Design review of a nanobody against a DUF4296 domain-containing protein

A phenylalanine on a helix, with methionines to one side and a glutamate to the other, marks the site addressed here on a DUF4296 domain-containing protein from Cytophagales. The binder is a nanobody (VHH). All structures are computed rather than measured, and every effect on binding should be read as a prediction drawn from them.

Target sequence: MKKLKLIIPIVIFLVSCGKNKLPEGILDEDKMVSVLIDIHIAEGLVSTLPINYDSSRTMYPMFENEVFRKHNVADSVFHRSLEYYLANPRIIDRIYARTIDSLNVIEKSGNTKETDDLPQ

Starting nanobody: EVQLVESGGGLVQPGGSLTLSCAASGFTISDYFMAWYRQAPGKKRELVAFIFQGGSTYYMDSVKGRFTISRDNAKNSVYLQMNSLRAEDTAVYYCAALYLGLGRLSWGQGTLVTVSS

Computed backbone of the complex, before any changes:
């Protein structure tokens, strides 16, 4: 069981080295989706914090920076990647669909009555 | 099960100091944003201090320069050093933990700080 998992990651890593034709410094779709999920969660969390508007404006970029740190992604690389994908409606629609699907799963897990404990 | 237990509250005179502690169990705080909130009687709960996973900190204006949030990941604990305390700092202080991937806050039970002559 566990030995099979070790073999699979090695094979997957070798295949992942084969890149589609993305420009240098552009995040792939999977990474883009992963970052966008956490960006939207951060936006939602800031809106639920009991803080005033001026504090939320100051803190939101700090949350964004932590998302970028978590994913080992520079702010400029994320913005350039977003601009790249926005220029292609079919790809950006797919990225957003994947992002929204993941957020809906997270929302359902957090919206049960037993987990409704955020202070207001 | 995630648990946060605050301690260190008490009665203190204006100008005095207190250190609040928050011990976490059931999870490792190194993966979490940590915060102190407070709630004065008849008022809404408000953010006092926030510490990000990367070590960046944020303070509400009224406590900036007087309060210091810190974390000790090895002890799985978060602290709030409160100096130059004022009557308006009187409140129940809550430790909070935030895991971005789950999108929800976990709260402690609170510790009362009373600043009075």

Numbering runs sequentially along each chain and follows no antibody scheme. In the starting model, that phenylalanine, target Phe63, meets side chains from the binder's CDR1, CDR2 and CDR3 loops, while the framework lies against target loops around Pro50 and Pro119. Each round makes one swap in the incumbent, the best design so far.

1. F52N replaces a CDR2 phenylalanine that rests on target Met62, Phe63 and Glu66. The swap leaves the nanobody a weaker predicted binder. The variant cannot be placed reliably on the target, so its contacts are unknown. A small polar amide is probably a poor substitute for a ring covering methionine and phenylalanine side chains.

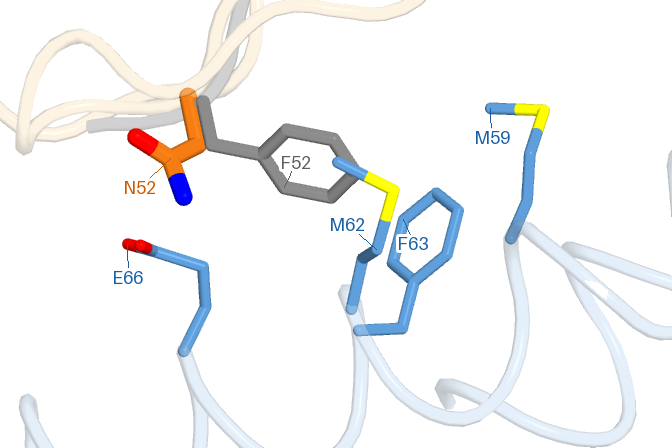
F52N laid onto the earlier design's pose, with the old side chain in gray, the new one in orange and target Met59, Met62, Phe63 and Glu66 in blue. These views use one predicted model apiece and draw its polar contacts as dashes; the discussion ignores those that don't recur across predictions.

2. Y58N changes the CDR2 tyrosine that hydrogen-bonds to target Ser55 and lies along Ser55, Thr58, Met59 and Met62. The variant's modelled affinity appears lower than the incumbent's. No dependable pose emerges. Asparagine can form hydrogen bonds, but it presumably lacks both the reach and the broad face that tyrosine offers this helix.

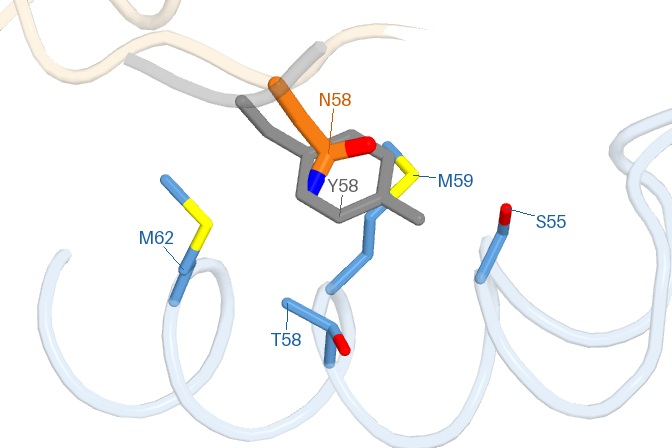
Y58N beside target Ser55, Thr58, Met59 and Met62.

3. F52V puts a branched hydrophobic residue in place of the ring that covers target Met62, Phe63 and Glu66. Predicted affinity is compromised. The binding geometry is uncertain, but taken with round 1, the result suggests that nonpolar character alone is insufficient and that the size or flatness of the ring matters.

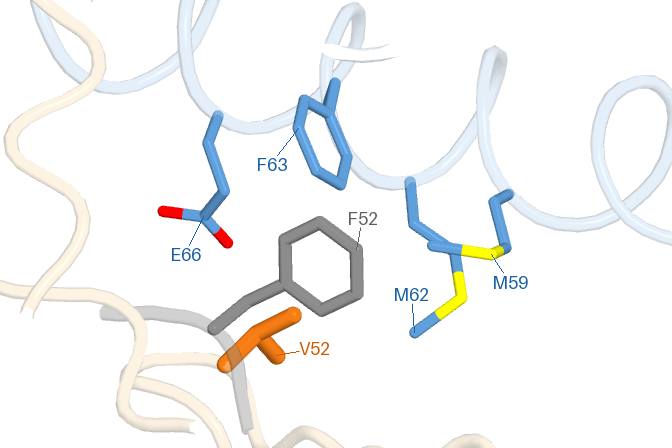
F52V with target Met59, Met62, Phe63 and Glu66.

4. F50H alters another CDR2 phenylalanine, which sits against target Met59 and Phe63. The short version of the prediction: likely worse binding. The model settles on no trustworthy arrangement of the complex. Histidine keeps a ring, but a smaller and more polar one, whose nitrogens may find no partners on this nonpolar surface.

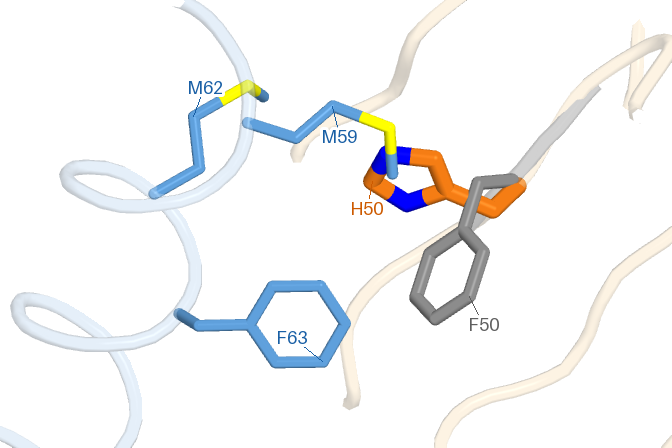
F50H laid onto the earlier design's pose, near target Met59, Met62 and Phe63.

5. Y58V exchanges the tyrosine, with its hydrogen bond to target Ser55 and its packing as far as Met62, for valine. Computed against the incumbent, the outcome is negative for binding. The pose is too uncertain to assign contacts. Valine has no hydroxyl and is probably too short to span successive turns of the target helix.

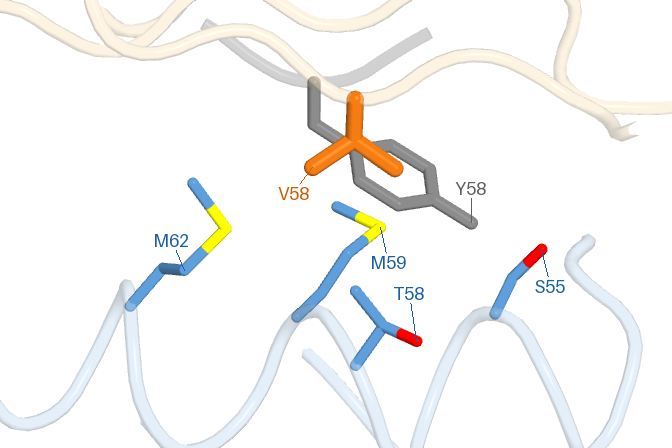
Y58V alongside target Ser55, Thr58, Met59 and Met62.

6. Y58P places proline where the same tyrosine meets target Ser55, Thr58, Met59 and Met62. It is expected to leave the nanobody a weaker binder, and the starting design remains the incumbent. Again there is no reliable pose. Proline may disturb the binder's backbone, but loss of the tyrosine side chain is the simpler explanation, since it also fits asparagine and valine.

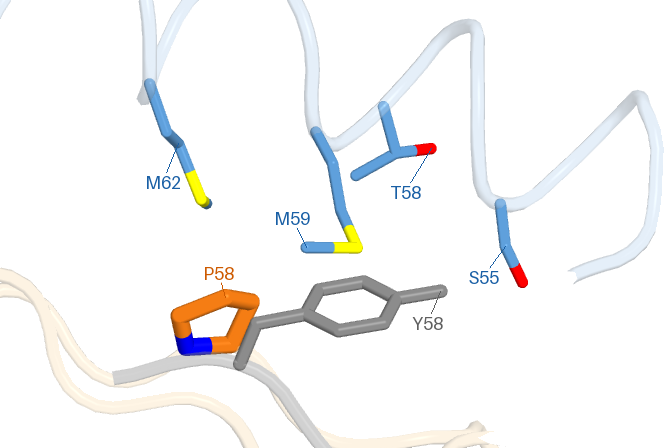
Y58P facing target Ser55, Thr58, Met59 and Met62.

7. L102T changes a CDR3 leucine that has no persistent contact with the target. Predicted affinity seems higher than the incumbent's, and the swap is carried forward. Thr102 makes no lasting contact either, and binder Leu100 loses its packing on target Ile41, so the contacts do not explain the gain. A smaller, more polar residue may simply suit this part of the loop.

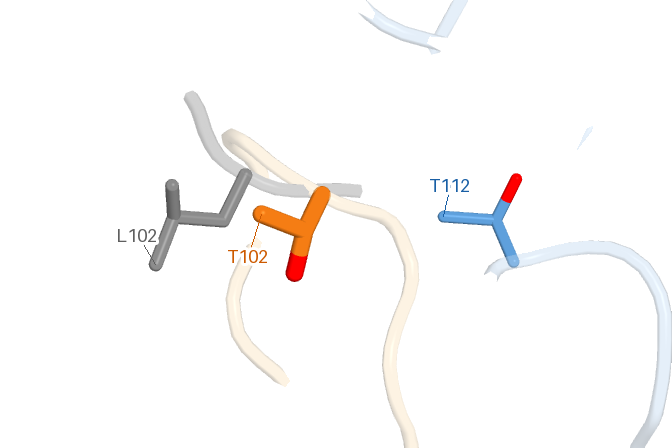
L102T shown with target Thr112.

8. F50V, made in the new incumbent, substitutes valine for the ring lying against target Met59 and Phe63. Modelled affinity is severely compromised. The variant has no well-defined placement on the target. Valine preserves hydrophobicity but removes considerable volume, which plausibly leaves a gap in the middle of the interface.

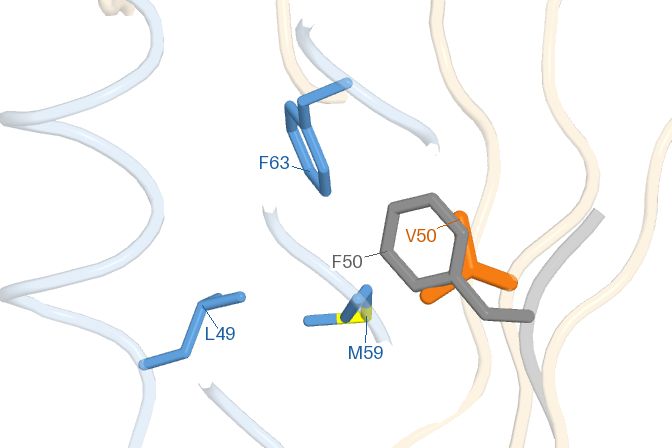
F50V near target Leu49, Met59 and Phe63.

9. F50Y adds a hydroxyl to that same ring beside target Met59 and Phe63. In short, the prediction is for much worse binding. Without a credible pose the reason is an inference: the hydroxyl may not fit, or may be buried without a hydrogen-bond partner. Together, histidine, valine and tyrosine suggest that position 50 depends on both the shape and the nonpolar character of phenylalanine.

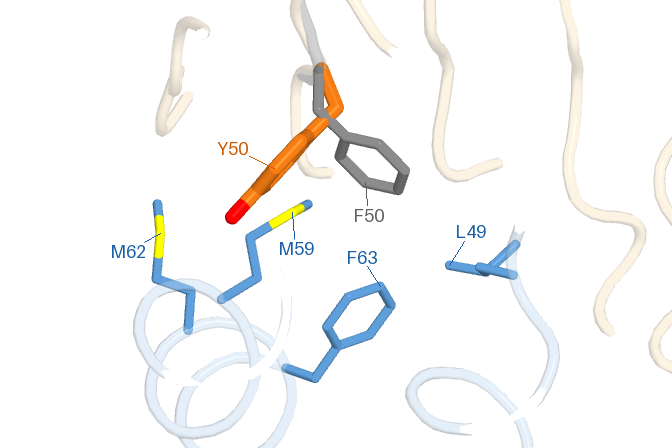
F50Y laid onto the earlier design's pose, with target Leu49, Met59, Met62 and Phe63.

10. L105Q replaces a CDR3 leucine that leans on target Leu49. Against the incumbent, the computed outcome is positive for binding, and L102T/L105Q takes over. Gln105 only grazes target Thr48, Leu49, Asp116 and Asp117. Elsewhere, binder Leu100 gains packing on target Asp38 and Ile41, while binder Arg45 loses target Pro119 and binder Leu98 loses target Leu45 and Phe63. An amide may suit these partly polar surroundings better than leucine, though so much shifts that the cause is unclear.

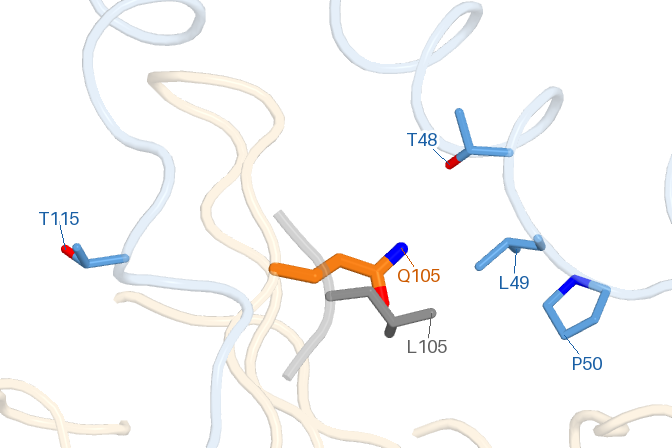
L105Q among target Thr48, Leu49, Pro50 and Thr115.

11. G103V adds a side chain to a CDR3 glycine that lightly brushes target Ile41 and Leu45. This leaves the nanobody a weaker binder in the model. Val103 makes only marginal contact with Leu45, and binder Leu100 comes away from target Asp38 and Ile41. The branched residue probably restricts the loop's shape while adding little packing of its own.

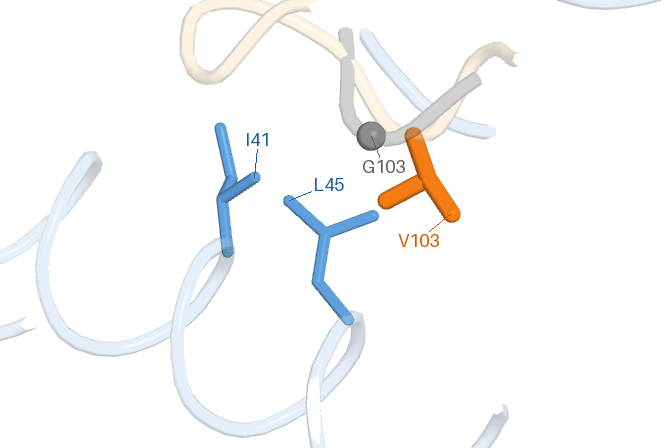
G103V next to target Ile41 and Leu45.

12. Q53T shortens a CDR2 glutamine that is in glancing contact with target Glu66 and Arg69. The variant's computed affinity appears higher than the incumbent's, making Q53T/L102T/L105Q the new incumbent. Thr53 hydrogen-bonds to both Glu66 and Arg69, although binder Leu100 loses contact with target Ile41. A compact, branched side chain may be easier to hold in place against this helix than a long, flexible one.

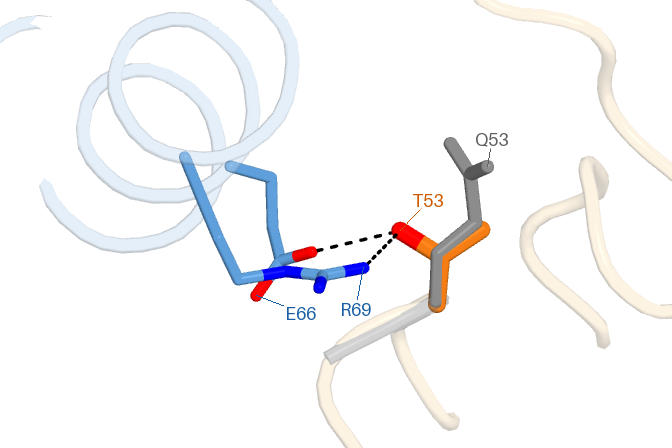
Q53T with target Glu66 and Arg69.

13. T53V takes the threonine that hydrogen-bonds to target Glu66 and Arg69 and trades its hydroxyl for a methyl group. Predicted affinity is improved, and valine is carried forward. The hydrogen bonds give way to packing against Arg69, and binder Tyr58 stops packing on target Ser55 while keeping its hydrogen bond there. Threonine and valine share a shape, so the gain in round 12 may owe more to that shape than to polar bonding. Arginine's aliphatic stem also offers valine a plausible surface.

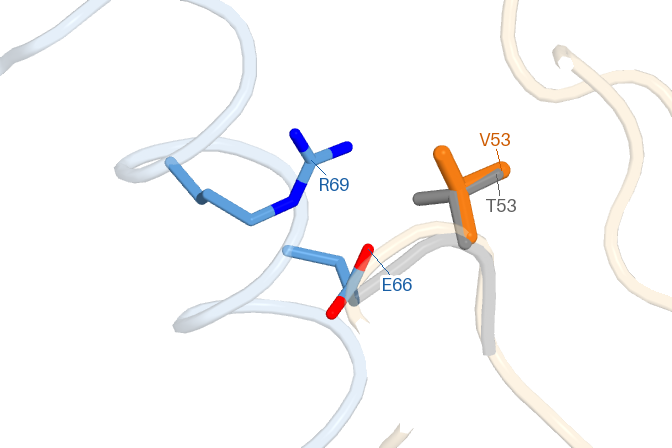
T53V beside target Glu66 and Arg69.

14. G103P puts proline at the CDR3 glycine that skims target Ile41 and Leu45. The short version from the model: likely worse binding. Pro103 scarcely reaches target Ile41 and Ile106, and binder Gln39 and Arg104 lose their hydrogen bonds to the target backbone at Gln120 and Ser109, respectively. As with valine, the losses fall on other residues, which suggests that glycine's flexibility or small size lets the loop seat properly.

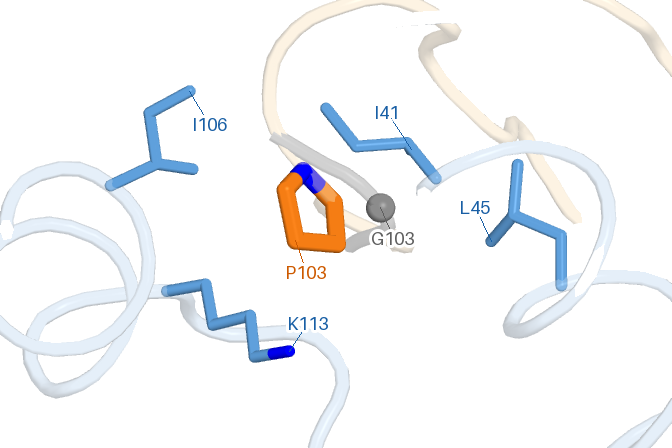
G103P with target Ile41, Leu45, Ile106 and Lys113.

15. G54L enlarges a CDR2 glycine whose backbone hydrogen-bonds to target Glu66. Computed against the incumbent, the outcome is about flat for binding, and glycine stays. Leu54 keeps the backbone bond and lies against Glu66 and Arg69, while binder Phe52 and Tyr58 gain packing on target Met59 and Ser55, respectively. However, binder Val53 loses target Arg69, and the bonds from binder Gln39 and Arg104 to the target backbone disappear. The gains and losses probably cancel.

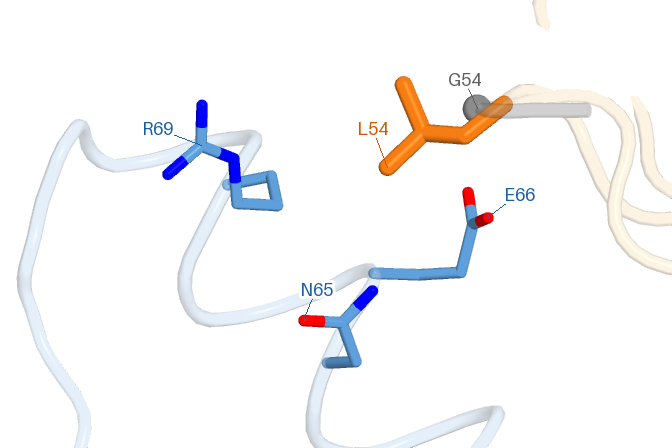
G54L near target Asn65, Glu66 and Arg69.

16. L100F introduces a ring where a CDR3 leucine nestles against target Asp38, Ala42 and Val67. It leaves the nanobody a weaker predicted binder. Phe100 retains those contacts and adds target Ile41 and Leu45, and binder Tyr58 regains packing on target Ser55. Yet the hydrogen bonds from binder Arg104 to the backbone of target Ser109 and from binder Gln105 to target Thr48 are lost. The extra bulk may displace CDR3 at a cost greater than the added packing repays.

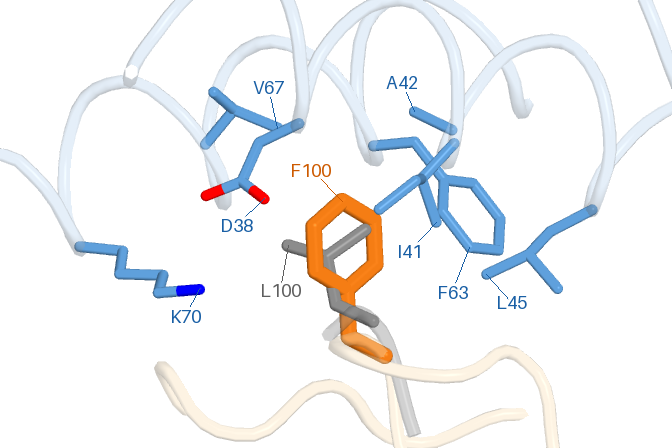
L100F among target Asp38, Ile41, Ala42, Leu45 and Val67.

17. L100Q gives the same position, in contact with target Asp38, Ala42 and Val67, a neutral polar side chain. Modelled affinity seems about the same as the incumbent's, so leucine is retained. Gln100 instead hydrogen-bonds to the backbone of target Glu66 and rests on target Lys70. Binder Thr102 picks up target Ile106, while binder Gln105 loses its bond to target Thr48. Glutamine apparently finds enough alternative interactions to offset those it gives up.

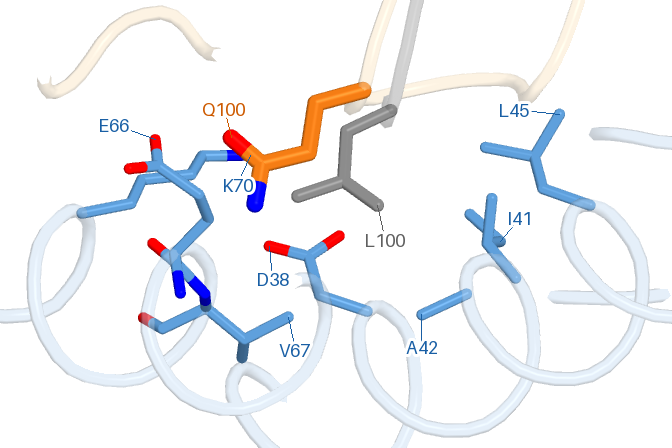
L100Q with target Asp38, Ala42, Glu66, Val67 and Lys70.

18. L100K puts a positive charge in place of the leucine lying on target Asp38, Ala42 and Val67. Predicted affinity is heavily compromised. Lys100 makes only faint contact with target Ile41, Leu45 and Lys70, and binder Arg104 loses its bond to the backbone of target Ser109. No salt bridge to Asp38 appears. Since neutral glutamine is tolerated, the likely problem is an unpaired charge close to nonpolar side chains and to the target's own Lys70.

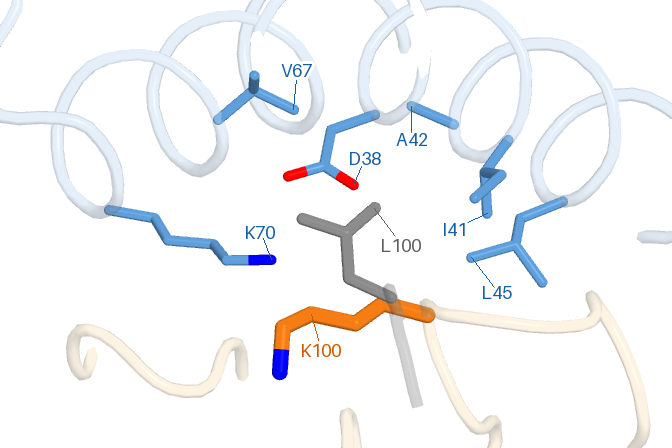
L100K beside target Asp38, Ile41, Leu45 and Lys70.

The best design overall is the incumbent from round 13, Q53V/L102T/L105Q relative to the start. It is predicted to bind far better than the starting nanobody, and its interface is modelled with confidence.

Final nanobody: EVQLVESGGGLVQPGGSLTLSCAASGFTISDYFMAWYRQAPGKKRELVAFIFVGGSTYYMDSVKGRFTISRDNAKNSVYLQMNSLRAEDTAVYYCAALYLGTGRQSWGQGTLVTVSS

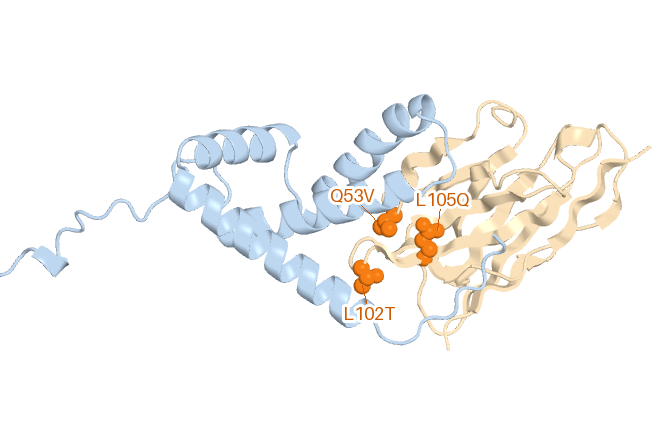
The whole final complex, with the target in pale blue, the binder in pale orange and the Q53V/L102T/L105Q side chains as orange spheres.

The predictions favor, above all, aromatic cover for the target helix running from Ser55 through Met59, Met62 and Phe63 to Glu66. Binder Phe50, Phe52 and Tyr58 supply it, and every replacement tried at those positions lowers predicted binding. Binder Phe33 and Leu47 border this patch, and framework residues Tyr37, Gln39, Arg45, Tyr94 and Trp107 meet the target's loops in the final model, though none of these is tested by a swap.

Around that core, the models prefer a short, branched residue at binder position 53, with valine against target Arg69 the best of those tried. They favor threonine over leucine at 102, and glutamine over leucine at 105, where the final model shows a hydrogen bond to target Thr48 and packing on target Leu45. Binder position 54 accepts glycine or leucine, both keeping the backbone bond to target Glu66, and position 100 suits a medium-sized, uncharged residue such as leucine or glutamine. The predictions argue against shrinking the binder's CDR2 aromatics, adding polarity to the ring at 50, replacing Gly103 with valine or proline, and placing a bulky ring or especially a positive charge at 100.